# A nanobody against a BrnT family toxin

The nanobody covered a mixed surface on its target, a BrnT family toxin from Pseudomonadota: a loop near the N terminus, the aromatic end of a helix, the polar loop after it, and nearby strands bearing aliphatic and acidic side chains. All structures and effects described here are model predictions that have not been checked by experiment.

Target: MPKIDYGHTTFEWDDAKNASNKLKHKVSFEAALTVFFDQNHLTQTDFVKDAEQRWRTIGMAENTLILFIGHLVYDDDGTEVIRIITARKATAHERKEYYGNH

Starting nanobody: EVQLQESGGGLVQAGGSLRLSCAASGRTSSLGAMGWFRQAPGKEREFVAEINLGDDATYYADSVKGRFTISRDNAKNTVYLQMNSLKPEDTAVYYCAAKNILSNTWAYWGQGTQVTVSS

In silico complex, binder last:
């Protein structure tokens, strides 16, 4: 799976999952990764599946939408990698959480 | 983890200029932003400037807008603070800081460099 560098951070995703996410949620992972550079983004642990910690991040993408992102974080030979699993528009509750934090 | 090393501080006359540098080393892939804070004697540390490492967006404290410019050299993991039109009230220890991308908190700090502006 090819890795994508943006700023100092390395991202990756399954291309088929990106395509299905675009169809289902109308959000590309290319747009979603910009949320991690929102000055006000919120990142929290979400749940563990198959001994892997899943994370949730809520924030504003460059296109000004508030997004929810489900992702993994792992170390690849000293480099932190963020793997995007799903991305969608934030719900009303999630937007309230985002704005109430800043 | 991440180490930050400031340089470029010193003594300068009011109206003068200085350029601070901050080199980051270690696990720099965990960084989302870098910036500068300052602390004058007897005062709390205050935000000065920030640069977003994703899109290079910059943010400044009101007290330095138009006088200070933050920039970076992506190839060297180095951030700069160009300080122009310096005033005696800019006298402080200046700290480089880096924001952890996941927690979105200023998790890493340099040792500081003294800037003294004489009138």
């Amino acid at each position: 799976m090819p890795k994508i560098d943006y700023g100092h951070t390395t991202f990756e995703w399954d291309d088929a999952k990106n395509a299905s996410n675009k169809l289902k949620h109308k959000v590309s992972f290319e747009a979603a990764l910009t949320v991690f550079f929102d000055q006000n983004h919120l990142t929290q642990t979400d749940f563990v599946k198959d001994a892997e910690q899943r994370w949730r991040t809520i924030g504003m993408a460059e296109n000004t939408l508030i997004l929810f992102i489900g992702h993994l974080v792992y170390d690849d030979d000293g480099t932190e990698v963020i793997r995007i699993i799903t991305a969608r528009k934030a719900t009303a509750h999630e937007r309230k959480e985002y704005y109430g934090n800043h | 983890e991440v180490q930050l090393q400031e340089s470029g501080g010193g003594l300068v006359q009011a109206g003068g200029s200085l350029r601070l540098s901050c080199a980051a080393s270690g696990r720099t892939s965990s960084l989302g932003a870098m910036g500068w804070f300052r602390q004058a004697p007897g005062k709390e540390r205050e935000f000065v400037a920030e640069i977003n490492l994703g899109d290079d967006a910059t943010y400044y404290a009101d007290s330095v807008k138009g006088r200070f410019t933050i920039s970076r050299d992506n190839a060297k993991n180095t951030v700069y603070l160009q300080m122009n039109s310096l005033k005696p009230e800019d006298t402080a220890v200046y700290y480089c800081a880096a924001k952890n991308i996941l927690s979105n908190t200023w998790a890493y700090w340099g040792q500081g460099t003294q800037v003294t502006v004489s009138s």

Numbering runs sequentially along each chain, without an antibody scheme. Each trial mutated the nanobody and was compared with the baseline, the best design up to that point.

## The CDR loops across the target's face

Trial 1 combined S29P, G32D, N52R and L102G, and predicted affinity decreased sharply. The nanobody's Ser29 had hydrogen-bonded to the target's Thr9 and Glu80, Asn52 to the backbone of the target's Phe37, and Leu102 had rested against the target's Thr43, Val73 and Ile82. Proline lacks a backbone NH and glycine offers no side chain to bury, but the variant had no reliable placement, and no single mutation could be blamed.

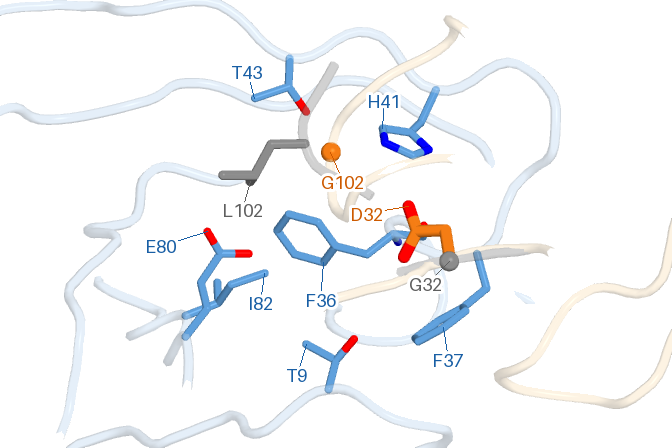
L102G and G32D overlaid on the earlier pose near the target's Phe37, Thr43 and Ile82, with old side chains gray, new ones orange and target residues blue. These views use one predicted model apiece and draw its polar contacts as dashes; a bond that most other predictions lack is treated as absent in the text.

In trial 2, T28Y, S30Y, L31S and I101M were predicted to weaken binding. The three CDR1 residues had only grazed the target, whereas Ile101 in CDR3 had lain against the target's Thr9, Phe36 and Phe37. Flexible methionine may have fitted there less well, or the tyrosines may have crowded CDR1; the uncertain complex could not separate these possibilities.

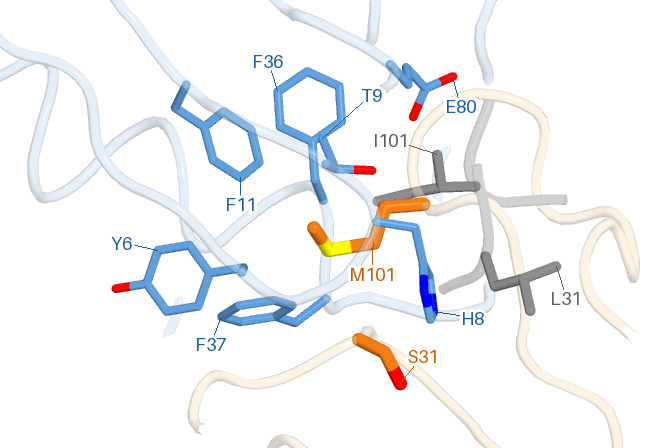
I101M and L31S beside the target's His8, Thr9, Phe36 and Phe37.

Trial 3 tested L31R alone and gave a poorer predicted binder. Leu31 had made only glancing contact with the target's His8 and Thr9, so the old contacts did not explain the loss, and the arginine variant could not be positioned with confidence.

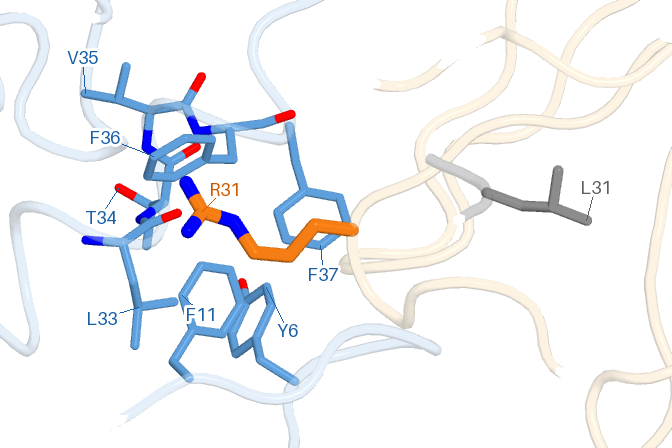
L31R overlaid on the earlier pose, with the target's Tyr6, Phe36 and Phe37.

With S29Q and K99F in trial 4, predicted binding was much weaker. Glutamine may have been too long to reproduce Ser29's hydrogen bond to the backbone of the target's Glu80, while phenylalanine put a nonpolar ring in CDR3 near the target's polar Gln39. No dependable model of the complex emerged to check either idea.

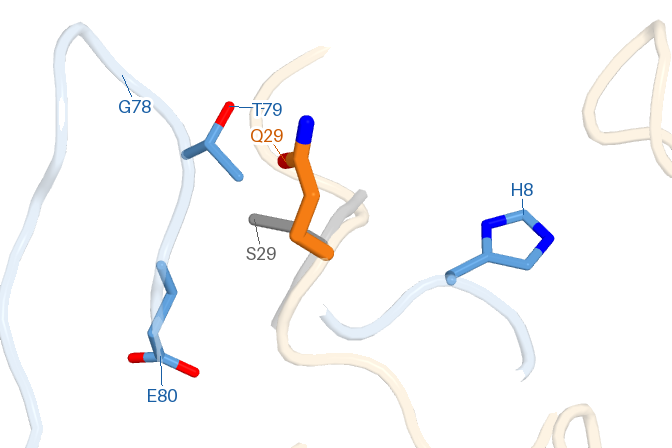
S29Q overlaid on the earlier pose, near the target's His8, Thr79 and Glu80.

The pair L53R and I101Q, in trial 5, was predicted to destabilize the complex greatly. Leu53 in CDR2 had leaned on the target's His8, and Ile101 on the target's two helix phenylalanines. Making both side chains polar plausibly cost hydrophobic burial, although the new arrangement was unresolved. The starting design remained the baseline.

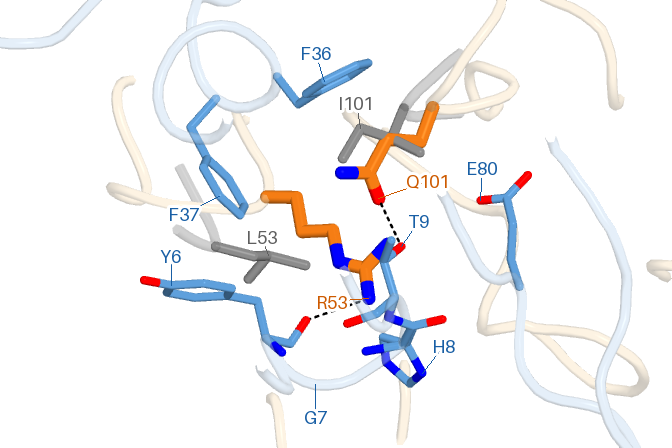
I101Q and L53R with the target's His8, Thr9, Phe36 and Phe37.

## Around the target's Phe37 and His8

Trial 6 introduced G32S and D55N, and predicted affinity increased. Gly32 in CDR1 had scarcely reached the target's Phe37, but serine settled against it. In CDR2, Asp55 had lacked a steady partner, while Asn55 brushed the target's Tyr6 and Glu62; removing a negative charge near that glutamate may have helped. The nanobody's Ile101 also gained contact with the target's Ile82, while Asn52 lost its packing against the target's Phe37. Both mutations entered the baseline.

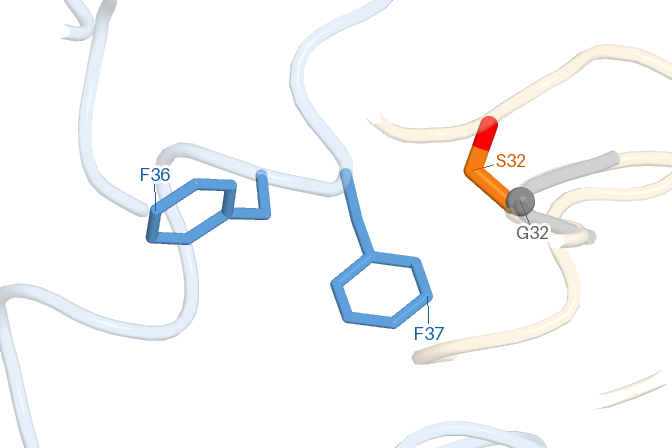
G32S next to the target's Phe36 and Phe37.

In trial 7, G54L was predicted to weaken binding severely. Gly54 in CDR2 had sat lightly against the target's Tyr6, Gly7 and Phe37. The loop may have been unable to accommodate leucine in this sequence background, but no trustworthy pose was available to show why.

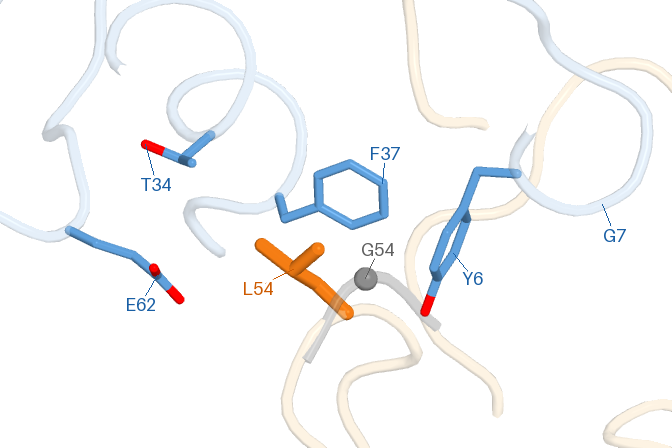
G54L among the target's Tyr6, Thr34, Phe37 and Glu62.

Trial 8 returned to L31R, now alongside Ser32 and Asn55, and predicted binding was stronger. Where leucine had only skimmed the surface, Arg31 lay against the target's His8 and used its backbone to hydrogen-bond with the target's His8 and Thr9. The nanobody's Ser30 gained hydrogen bonds to the target's Glu80 as Ser29 lost its own bonds.

Arginine formed no salt bridge, so the benefit probably came from a resettled CDR1. The contrast with trial 3 showed that one mutation could have opposite effects depending on the surrounding sequence. L31R was kept.

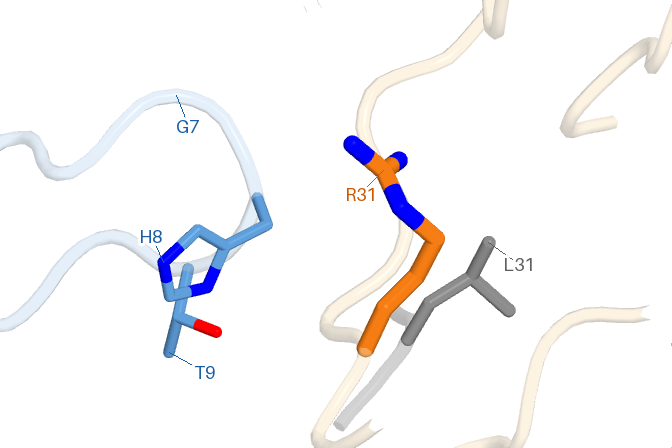
L31R against the target's Gly7, His8 and Thr9.

## The strands and acidic edge around the target's Glu80

L53F and L102F, in trial 9, made a far poorer predicted binder. Leu53 had contacted the target's His8 through both packing and a backbone hydrogen bond, and Leu102 had rested on the target's Val73. Both replacements stayed hydrophobic, which suggested that a rigid ring was the wrong shape for at least one site, though the complex was too uncertain to tell which.

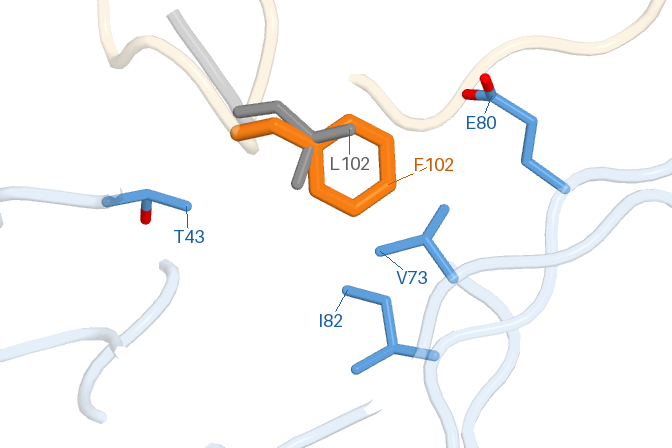
L102F near the target's Thr43, Val73 and Ile82.

Trial 10 paired S30T with E50T and was predicted to stabilize the complex. Thr30 kept serine's contact with the target's Thr9 and its backbone bond to the target's Glu80, trading the side-chain hydrogen bond for packing on the target's Ile82, as suits an added methyl group. Thr50 gave up glutamate's hydrogen bond to the target's Gln39, which the nanobody's Lys99 took over.

In CDR2, Leu53 reached the target's Gly7 and Gly54 bonded to the target's Tyr6, while Arg31 in CDR1 lost its hold on the target's His8. The pair was carried forward, with its individual contributions unknown.

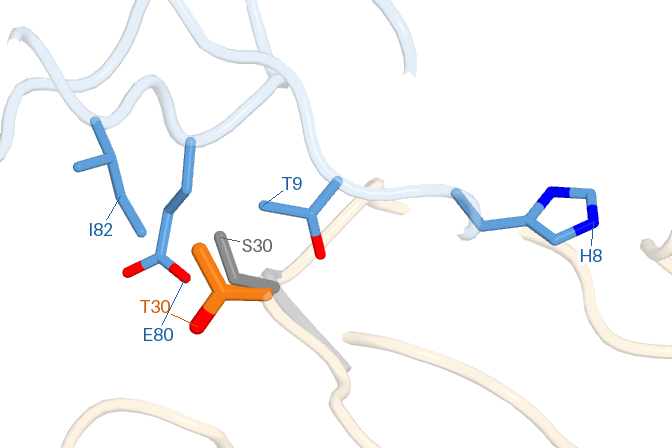
S30T beside the target's Thr9, Glu80 and Ile82.

Trial 11 brought together T30R, A33M, L53F and K99S, and predicted affinity fell steeply. Three side chains grew, including Thr30 against the target's Thr9 and Ile82, and Leu53 against the target's Gly7 and Phe37. Serine at position 99 was probably too short to reach the target's Gln39. Crowding and a lost bond were both plausible, but the binding geometry was undetermined.

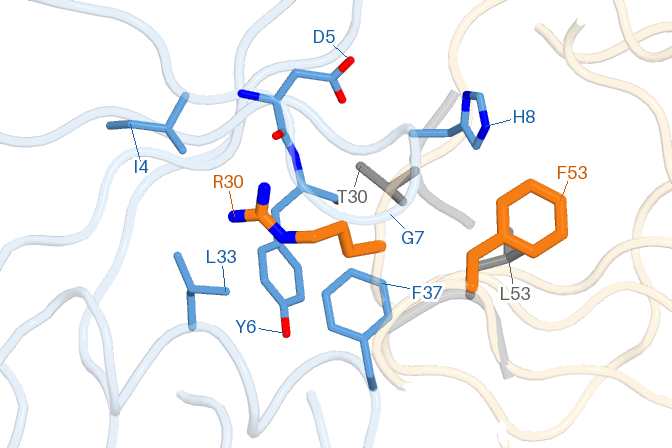
T30R and L53F overlaid on the earlier pose, with the target's Gly7, His8 and Phe37.

In trial 12, R27K alone was predicted to weaken binding drastically. Arg27 in CDR1 had formed salt bridges with the target's Asp75 and Glu80. Lysine made neither and simply rested on the target's Gly78, and new contacts from the nanobody's Thr28 and Thr30 did not compensate. Since the charge was unchanged, arginine's reach and broad guanidinium group, able to engage several acceptors, were probably what mattered.

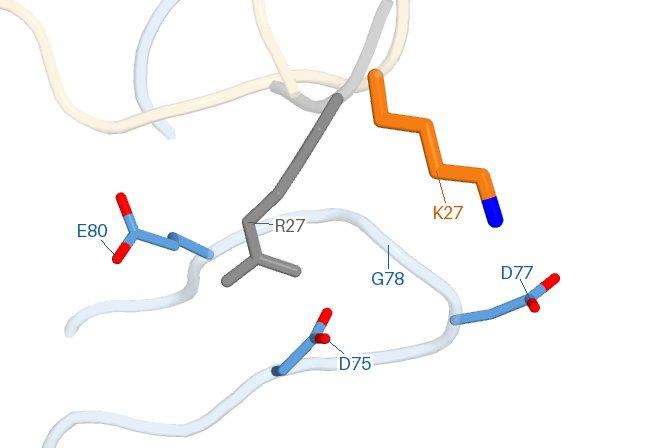
R27K near the target's Asp75, Gly78 and Glu80.

## The target's Tyr6 patch and the His8 and Gln39 loops

With G54L and Y59V in trial 13, predicted affinity decreased. Leu54 nestled against the target's Tyr6, Thr34, Phe37 and Glu62, so leucine could fit here. However, glycine's backbone bond to the target's Tyr6 disappeared, as did the contact between the nanobody's Leu53 and the target's Gly7. Neither tyrosine nor valine at position 59 touched the target steadily, and the contacts did not settle which mutation was responsible.

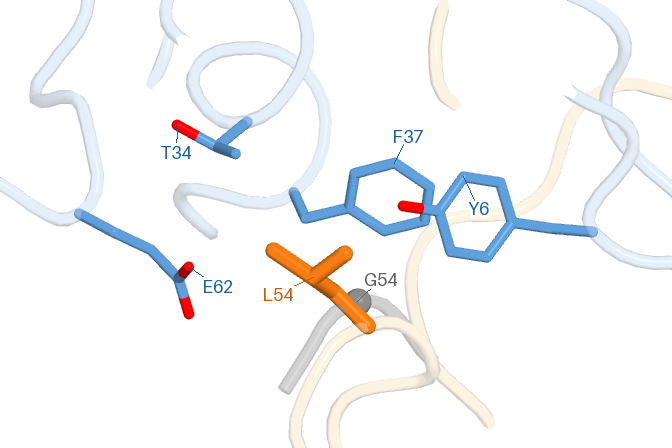
G54L with the target's Tyr6, Thr34, Phe37 and Glu62.

Trial 14 made the reversions T30S and N55D, giving a poorer predicted binder. Ser30 regained a hydrogen bond to the target's Glu80 but lost threonine's packing on the target's Thr9 and Ile82. Asp55 had no lasting contact and returned a negative charge to the vicinity of the target's Glu62. CDR2 also let go of the target's Tyr6 and Gly7, consistent with repulsion, although the two mutations were not separated.

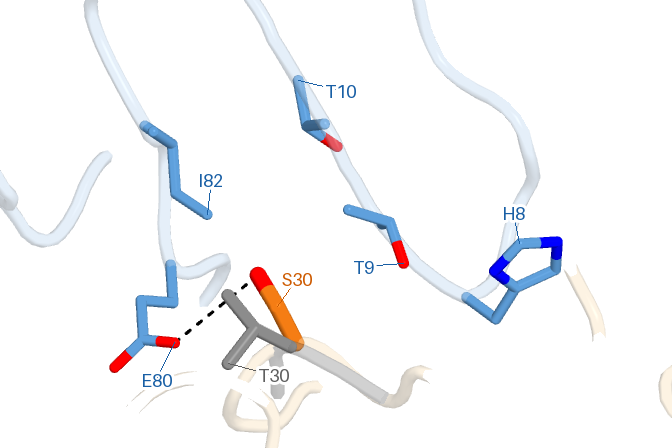
T30S near the target's Thr9, Glu80 and Ile82.

R31H and N52D, in trial 15, were predicted to destabilize the complex strongly. Arg31 had bonded to the target's Thr9 through its backbone, which histidine could in principle also do. Asn52 had bonded to the backbone of the target's Phe37, and aspartate cannot donate a hydrogen bond to a carbonyl. That was a likely cause, unconfirmed because the variant had no convincing orientation.

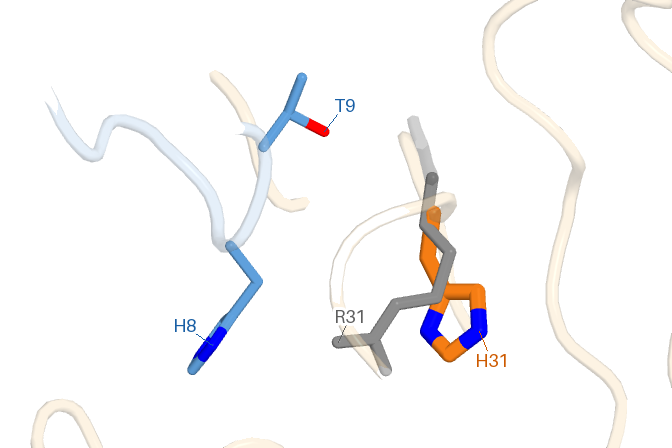
R31H overlaid on the earlier pose, beside the target's His8 and Thr9.

After A33N and N104L in trial 16, predicted binding was far weaker. Ala33 had hardly met the target's Gln39, but Asn104 in CDR3 had hydrogen-bonded to the backbone of the target's Gln39 and His41. Leucine is similar in size but cannot make those bonds, a probable cost, though no reliable structure was obtained. The trial 10 design stayed as the baseline.

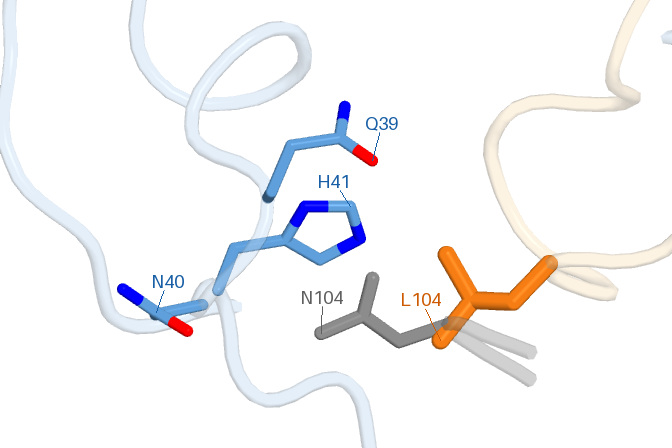
N104L at the target's Gln39, Asn40 and His41.

Trial 17 combined T30S, R31F, G54L and N100D, and predicted affinity increased. Phe31 kept arginine's backbone bond to the target's Thr9 and added packing and a backbone bond with the target's His8. Leu54 again exchanged glycine's hydrogen bond for contact with the target's Tyr6, Thr34, Phe37 and Glu62. Ser30 left the target's Ile82 but added a bond to the target's Glu80, and Asp100 had no steady partner.

CDR1 shifted as well: Arg27 switched its salt bridge from the target's Asp75 to Asp5, Thr28 lost its contacts with the target's Thr79 and Glu80, and framework residue Ala24 met the target's His8. T30S and G54L had both appeared in poorer variants, so the gain could be credited only to the combination, which was kept.

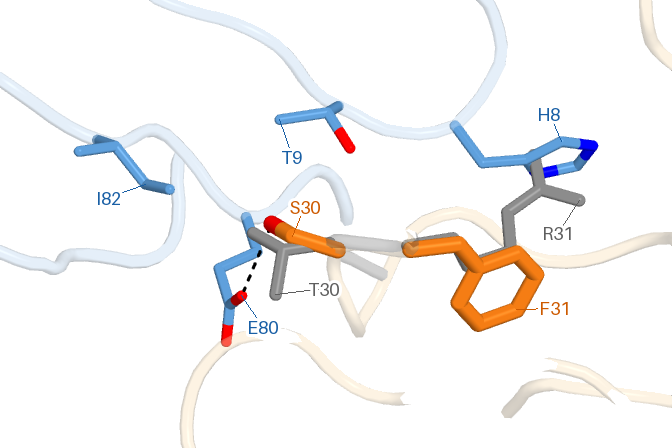
T30S and R31F with the target's His8, Thr9, Glu80 and Ile82.

## What the target wants from a binder

The trial 17 design was the best overall, with a confidently modelled interface and much stronger predicted binding than the start. It carried L31F, G32S, E50T, G54L, D55N and N100D.

Final nanobody: EVQLQESGGGLVQAGGSLRLSCAASGRTSSFSAMGWFRQAPGKEREFVATINLLNDATYYADSVKGRFTISRDNAKNTVYLQMNSLKPEDTAVYYCAAKDILSNTWAYWGQGTQVTVSS

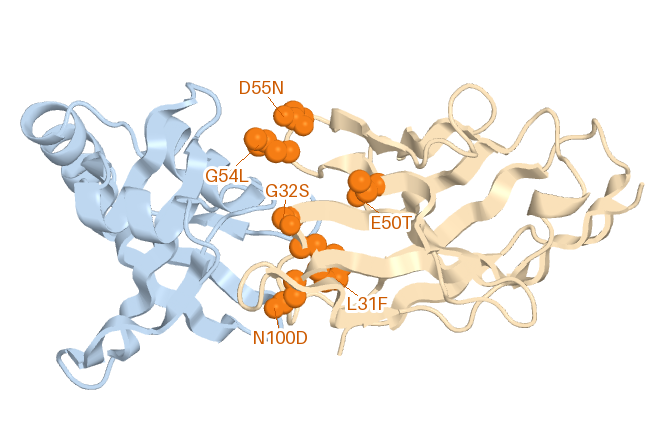
The whole final complex, with the target pale blue, the nanobody pale orange and side chains that differ from the start as orange spheres.

In CDR1, the predictions favored arginine at position 27 facing the target's acidic residues, and serine or threonine at 30 beside the target's Glu80. Position 31 took arginine or phenylalanine, depending on context, with its backbone bonded to the target's His8–Thr9 loop.

The target's hydrophobic surface was best served by a small serine at nanobody position 32 and leucine at 53 on the target's Phe37, isoleucine at 101 on the target's Phe36 and Ile82, and leucine at 102 on the target's Trp55 and Val73. Leucine at 54 covered the target's Tyr6 patch but was favored in only one combination. Among polar contacts, the models favored the nanobody's Asn52 and Asn104 against exposed target backbone, Lys99 at the target's Gln39, and neutral Asn55 at the target's Glu62.

The predictions argued most directly against lysine at nanobody position 27. On the weaker evidence of combined mutations, they also disfavored replacing Ser29 or Ile101, aromatic rings at 53 or 102, aspartate at 52 or 55, and removing the amide at 104.